Q: The target is a DUF1904 domain-containing protein: MPTVNLYFVQQKNSKELQFFVPKLKEFLAEKLTCGDVKLTTKEISVRFIQVSGGEMIGRVELEITAHSFSERVQKQDEICREVMAYIKENLPSVGDVKVWLKLCELGHSW

The starting binder is a nanobody, numbered sequentially along its chain: DVQLQASGGGSVQAGGSLRLSCVASQNLDKFVTLGWYRQVPGSQRERVALILPEFAHYAGSVEGRFTISRDNAKNSIYLQMNNLKPEDSAVYYCRAYDLTPYWGQGTQVTVSS

Modelled complex:
Amino acid sequence: MPTVNLYFVQQKNSKELQFFVPKLKEFLAEKLTCGDVKLTTKEISVRFIQVSGGEMIGRVELEITAHSFSERVQKQDEICREVMAYIKENLPSVGDVKVWLKLCELGHSW
Amino acid sequence: DVQLQASGGGSVQAGGSLRLSCVASQNLDKFVTLGWYRQVPGSQRERVALILPEFAHYAGSVEGRFTISRDNAKNSIYLQMNNLKPEDSAVYYCRAYDLTPYWGQGTQVTVSS
């Protein structure tokens, strides 16, 4: 069950980002699917987090947390680059995007 | 699979207008973005315009002169090009992007002085 924290400072296009969320979930479901069972968009949580201060290295930063499967670990940098490219190719107005994929053991209540 | 058929190119004198059309084989609502790109020989393909349901983005060199639009009933996207300049001469490609980009075959636009 992946979760995404999407960090941004002030963004003039916040409605455009919100419109993009369902498509981002579809892309993540594709890239994070392992084995025979497809990950669905209902299993992916995306949260917008406005940053009031600090120094970010991107205009938008994604922190993706997901369960550590060997297929994901083997492609972890590739997945990050693909997510970054997907956002930049479809939302050019958001500027520089950085993506972290944090793979770990996850428990969940459902 | 997605097919895109671009049309509407041609030759025109500077200051003229053209309207490009691109017909998709599938409903446009499946795509994240729809767009027009152009390429001159020896250069990389460059973005001209992108459209989302409520937003359009343009390259600085065409802003105010070109307008992207869509017609969902016809599975079509358009590029209205006004006040054309010789530097607008290129092969124009439509693109539809869902999880991967799909490209049309291109249509030639030639603008003479």
């Amino acid at each position: 069950m992946p979760t995404v924290n999407l960090y941004f400072v002030q963004q003039k296009n916040s409605k455009e980002l919100q419109f993009f969320v369902p498509k981002l979930k579809e892309f993540l479901a594709e890239k994070l699917t392992c084995g025979d069972v497809k990950l669905t968009t209902k299993e992916i949580s995306v949260r917008f987090i406005q940053v009031s201060g600090g120094e970010m290295i991107g205009r938008v930063e994604l922190e993706i947390t997901a369960h550590s499967f060997s297929e994901r670990v083997q492609k972890q940098d590739e997945i990050c680059r693909e997510v970054m490219a997907y956002i930049k190719e479809n939302l050019p107005s958001v500027g520089d995007v950085k993506v972290w994929l944090k793979l770990c053991e996850l428990g969940h209540s459902w | 699979d997605v097919q895109l058929q671009a049309s509407g190119g041609g030759s025109v004198q500077a200051g003229g207008s053209l309207r490009l059309s691109c017909v998709a084989s599938q409903n446009l609502d499946k795509f994240v973005t729809l767009g027009w790109y152009r390429q001159v020989p020896g250069s990389q393909r460059e973005r001209v315009a992108l459209i989302l349901p409520e937003f359009a983005h343009y390259a600085g060199s065409v802003e105010g002169r070109f307008t992207i639009s869509r017609d969902n009933a016809k599975n079509s996207i358009y590029l209205q090009m006004n006040n054309l300049k010789p530097e607008d001469s290129a092969v124009y490609y439509c693109r539809a992007y869902d999880l991967t980009p799909y490209w049309g075959q291109g249509t030639q636009v030639t603008v003479s002085s």

All structures and binding effects here are computed predictions that only experiments could confirm.

What does V32A in the binder's CDR1 do?

A: It ranks higher than the start. V32 lies against target F20, K23 and N90. Alanine keeps only K23, but the backbone of binder D29 gains a hydrogen bond to that lysine, so a smaller side chain may let the loop settle closer. This mutant becomes the template, the design on which changes are made and judged.

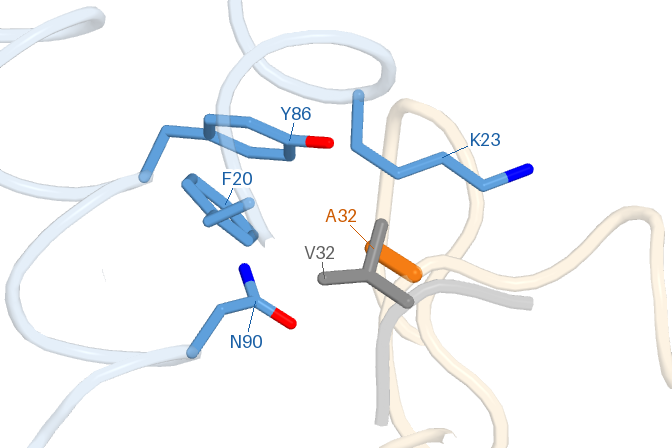
V32A is shown with the old side chain in gray, the new one in orange, and target F20, K23, Y86 and N90 in blue. Dashes in these pictures mark polar contacts in a single prediction; a bond that most other predictions lack is treated as absent in the text.

Q: What about Y97F in CDR3?

A: It ranks far lower, so the template keeps Y97. The tyrosine rests against target Y86, E89 and N90, whereas the mutant cannot be placed reliably on the target. Only the hydroxyl is removed, which suggests that it matters in this polar patch, though no modelled hydrogen bond explains why.

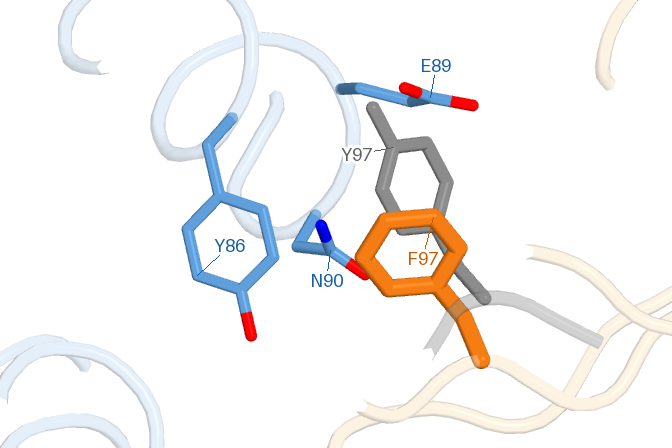
Y97F is shown with target Y86, E89 and N90.

Q: How does L99K, in the same loop, fare?

A: It is expected to hurt badly and is dropped. L99 contacts target F27 and E30; with lysine, no dependable binding arrangement emerges. Although lysine could in principle pair with E30, a nonpolar surface against the F27 ring seems more important.

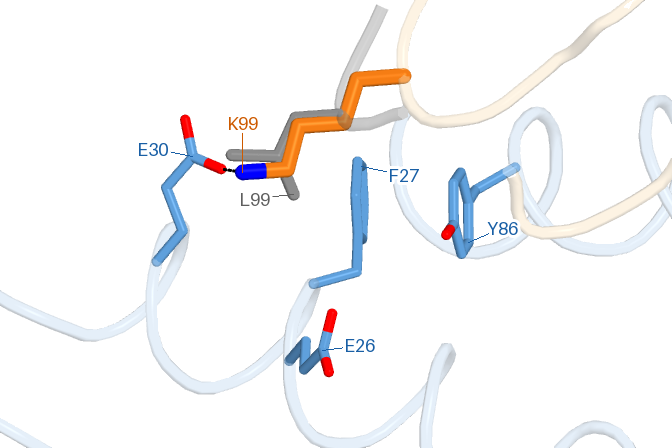
L99K appears beside target E26, F27, E30 and Y86.

Q: And L52F in CDR2?

A: This mutant ranks lower, and leucine stays. L52 only grazes target E16, F20, N90 and L91. Phenylalanine makes fuller contact with L91, so the contacts alone don't explain the drop. A rigid ring may be an awkward shape for this space.

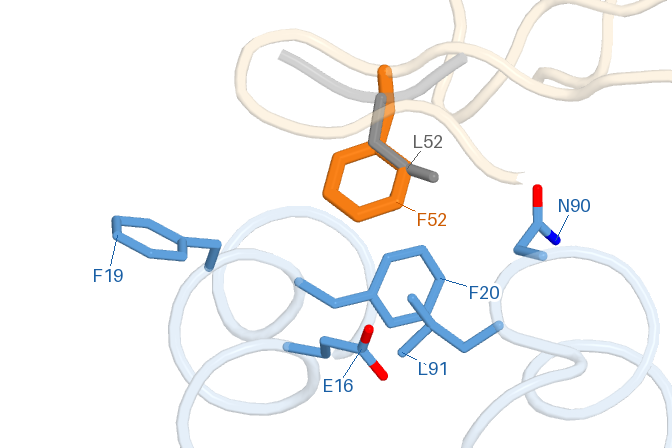
L52F is shown among target E16, F19, F20, N90 and L91.

Q: What happens with nearby L50N?

A: It is expected to hurt and is not kept. L50 lies against target N90 and P92, and asparagine holds only P92. Binder L52 gains contact with target L91, and binder L99 with target E26, without making up the difference. A polar amide is probably a poorer cover than leucine for this surface around a proline.

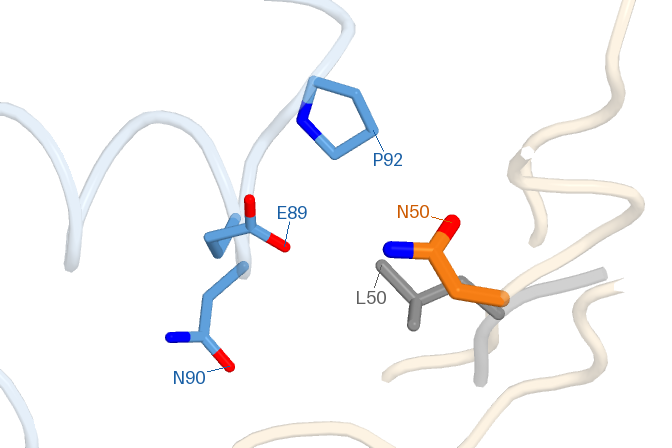
L50N is drawn with target E89, N90 and P92.

Q: What does R95E in CDR3 do?

A: It ranks far below the template and is discarded. R95 forms a salt bridge with target E89 and a hydrogen bond to its backbone. The mutant has no trustworthy placement, plausibly because glutamate cannot donate that bond and sets one negative charge against another.

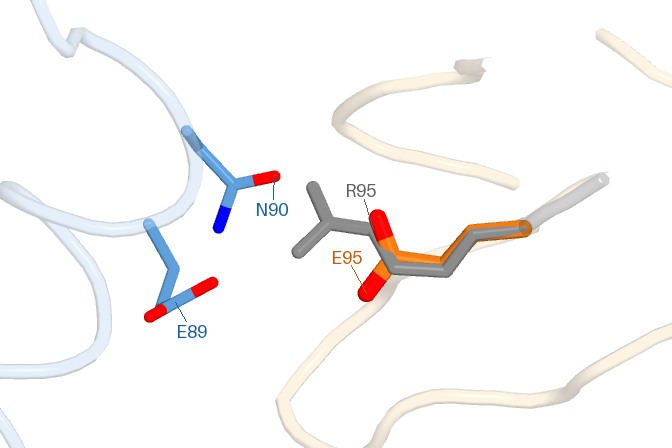
R95E is laid onto the earlier design's pose beside target E89 and N90.

Q: And R95Y?

A: This too is expected to hurt greatly, so arginine remains. The hold on target E89 gives way to a complex too uncertain to interpret. Since tyrosine is neutral, losing arginine's interactions appears costly even without charge repulsion.

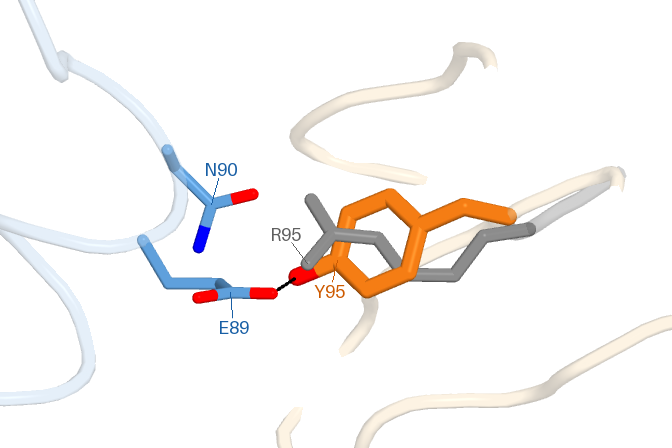
R95Y is shown with target E89 and N90.

Q: Back in CDR1, how does A32D compare?

A: It ranks much lower, and the template retains alanine. A32 touches target K23, so aspartate might seem a natural partner, yet the mutant finds no convincing position on the target. A carboxylate is costly to strip of water, and this spot may be too enclosed for one.

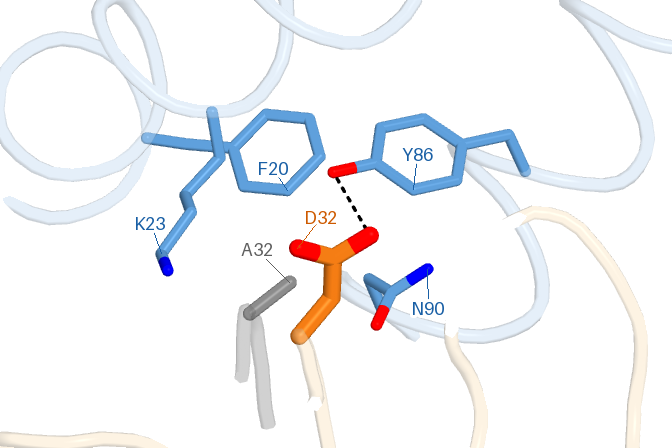
A32D appears with target F20, K23, Y86 and N90.

Q: What about F31H next door?

A: It ranks lower and is set aside. F31 only brushes target K23, while histidine sits against target P22 and K23. Binder D29 and D98 gain salt bridges to K23, but that lysine loses its hydrogen bonds to the backbones of binder D29 and K30, along with its contact with binder A32. D29 also comes near the like charge of target E26. The backbone's grip on K23 may be worth more than the new charge pairs.

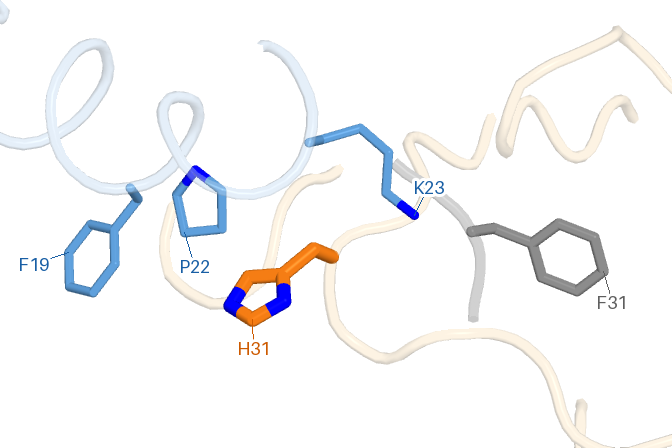
F31H is shown with target F19, P22 and K23, with the old binder laid onto the new pose.

Q: How does Y97L turn out?

A: It is expected to hurt severely, so Y97 stays. Where tyrosine spans target Y86, E89 and N90, leucine leaves the binding geometry unresolved. Hydrophobic bulk alone is apparently no substitute for a flat ring with a polar tip.

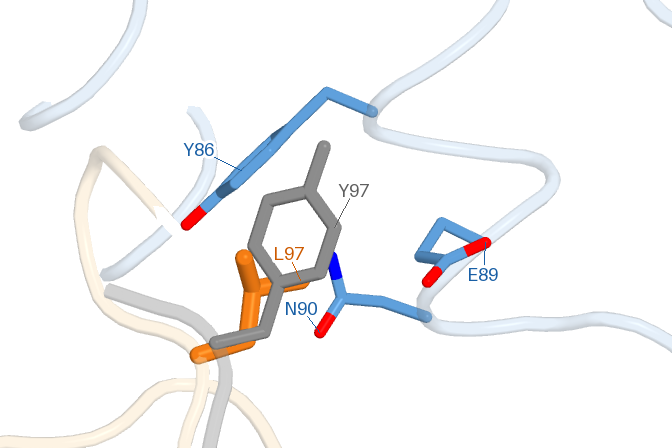
Y97L is drawn beside target Y86, E89 and N90.

Q: What does L52M do?

A: It ranks higher and joins V32A in the template. Leucine's glancing contacts with target E16, F20, N90 and L91 give way to firmer ones with E16 and L91. Phenylalanine also reaches L91 yet ranks lower, so the advantage may lie in the way a flexible, unbranched chain fits.

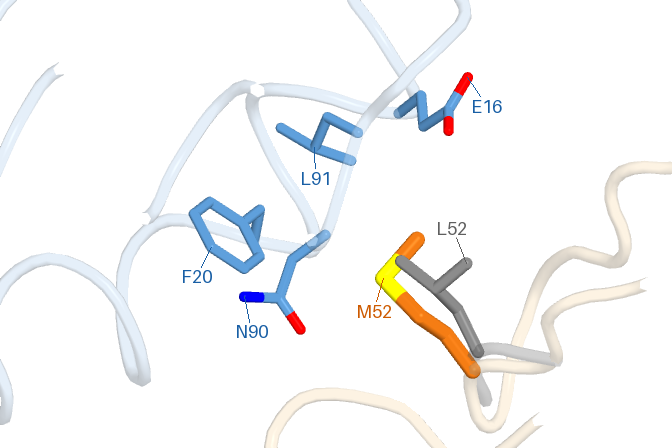
L52M is shown among target E16, F20, N90 and L91.

Q: And D98Y in CDR3?

A: This change is expected to help and is carried into the template. D98 has only a faint contact with target Y86, whereas tyrosine forms a hydrogen bond to target E26, although binder M52 loses its contact with target E16. The gain could come from the new bond or from removing a negative charge near an acidic stretch of helix.

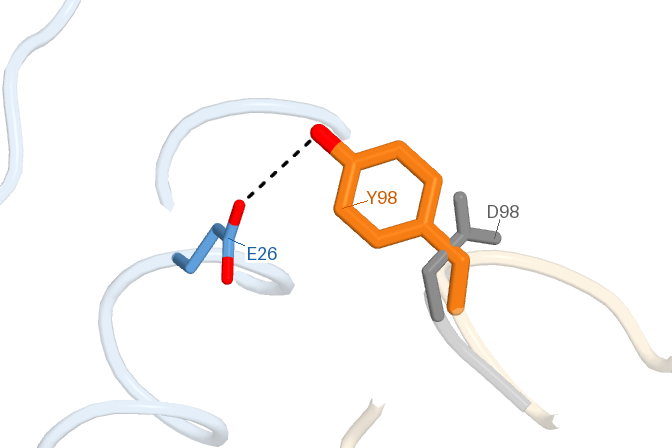
D98Y appears with target E26.

Q: What if that position then undergoes Y98K?

A: The ranking is about level, and the template keeps tyrosine. Lysine gives up the bond to target E26 and just skims target Y86. The backbone of binder T33 gains a hydrogen bond to target N90, while that of binder K30 loses its bond to target K23. The tie suggests that being rid of aspartate matters more than tyrosine's particular bond.

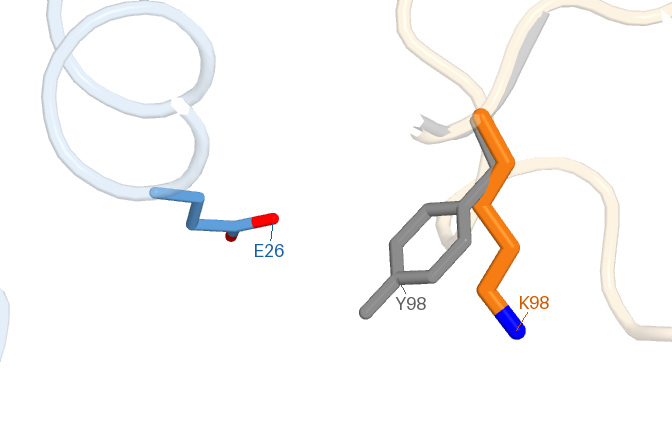
Y98K is shown with target E26.

Q: How does T33S in CDR1 fare?

A: It ranks about the same, so T33 stays. Both residues sit against target N90 and hydrogen-bond to it. Serine adds a backbone bond to N90, and binder A32 now touches it too, with no clear benefit. The shared hydroxyl may be the useful part, and threonine's methyl seems dispensable.

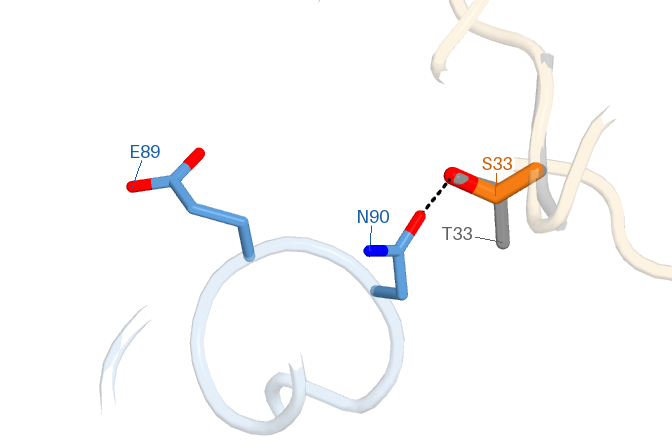
T33S is drawn with target E89 and N90.

Q: What about L99I?

A: It is expected to make little difference and is not adopted. Isoleucine meets target F27 and E30 just as leucine does. Elsewhere, binder A32 gains contact with target N90 and binder M52 with target E16, while binder H57 trades its contact with target P92 for a hydrogen bond to E16. Set beside the lysine mutant, this suggests that nonpolar character counts for more than branching.

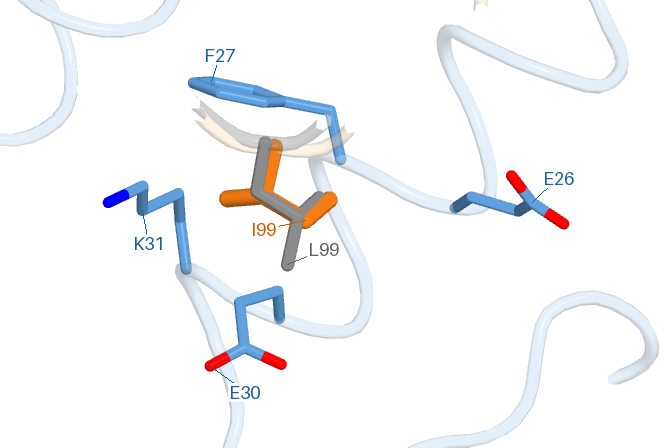
L99I appears beside target E26, F27, E30 and K31.

Q: And K30R in the binder's CDR1?

A: The rank hardly moves, and lysine is retained. Either residue bonds to target K23 through its backbone, which probably explains why the side chain can be swapped. Binder A32 picks up a contact with target N90, to no evident effect.

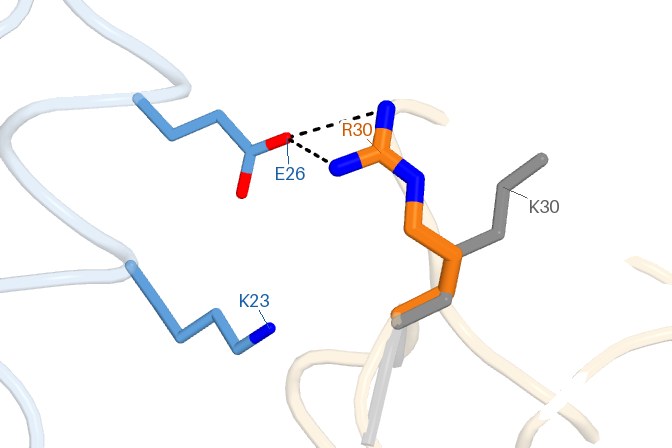
K30R is shown with target K23 and E26.

Q: What does R95K do?

A: It ranks lower, leaving the template as it is. Lysine preserves the salt bridge with target E89 but loses the hydrogen bond to its backbone, and a new contact between binder L99 and target E26 does not compensate. The drop is milder than with glutamate or tyrosine, so positive charge seems to do part of the job, while arginine's broad guanidinium group can engage side chain and backbone together.

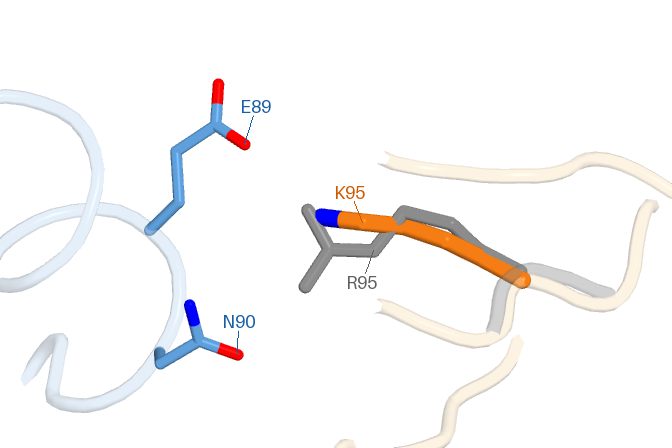
R95K is drawn beside target E89 and N90.

Q: How does Y97S compare?

A: It is expected to hurt a great deal and is rejected. Serine makes a hydrogen bond to target N90 but gives up the ring's broad contact with target Y86, E89 and N90. Binder A32 also parts from Y86, and binder R95 loses its bond to the E89 backbone. A hydroxyl without the ring appears insufficient, and tyrosine may also hold neighboring contacts in place.

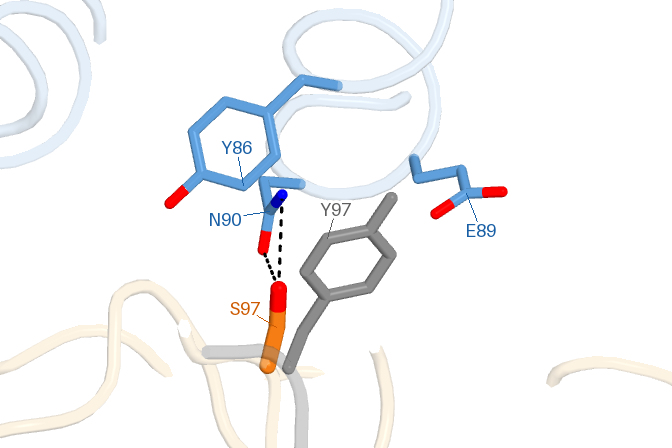
Y97S is shown with target Y86, E89 and N90.

Q: Which design ranks highest overall?

A: It is the template carrying V32A, L52M and D98Y: DVQLQASGGGSVQAGGSLRLSCVASQNLDKFATLGWYRQVPGSQRERVALIMPEFAHYAGSVEGRFTISRDNAKNSIYLQMNNLKPEDSAVYYCRAYYLTPYWGQGTQVTVSS

It ranks far higher than the start, and its interface is predicted with moderate confidence.

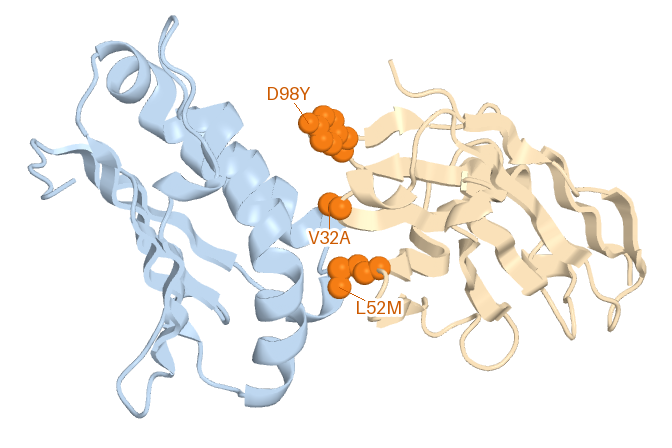
The whole final complex has the target in pale blue and the binder in pale orange, with side chains that differ from the start as orange spheres.

Q: What does this target want from a binder?

A: The predictions favor an interface built on CDR3: arginine at 95 to hold both the charge and the backbone of target E89, tyrosine at 97 across target Y86, E89 and N90, and leucine or isoleucine at 99 against target F27 and E30. At 98, tyrosine or lysine is preferred to aspartate.

In CDR1, they favor a small alanine at 32, with the backbones of D29 and K30 bonded to target K23, and accept threonine or serine at 33 beside target N90. In CDR2, they favor leucine at 50 over target N90 and P92, and flexible methionine at 52, although it is not among the final design's main contacts. Binder R47 and H57 also meet target P92, binder E54 meets target F19, and binder F55 covers target K15, E16 and F19, but no mutant tests these positions.

The predictions argue against replacing R95 or Y97, even conservatively, and against aspartate at 32, lysine at 99, histidine at 31, asparagine at 50 and phenylalanine at 52. In particular, an opposite charge nearby on the target is not enough to justify a charged residue where a nonpolar one already fits.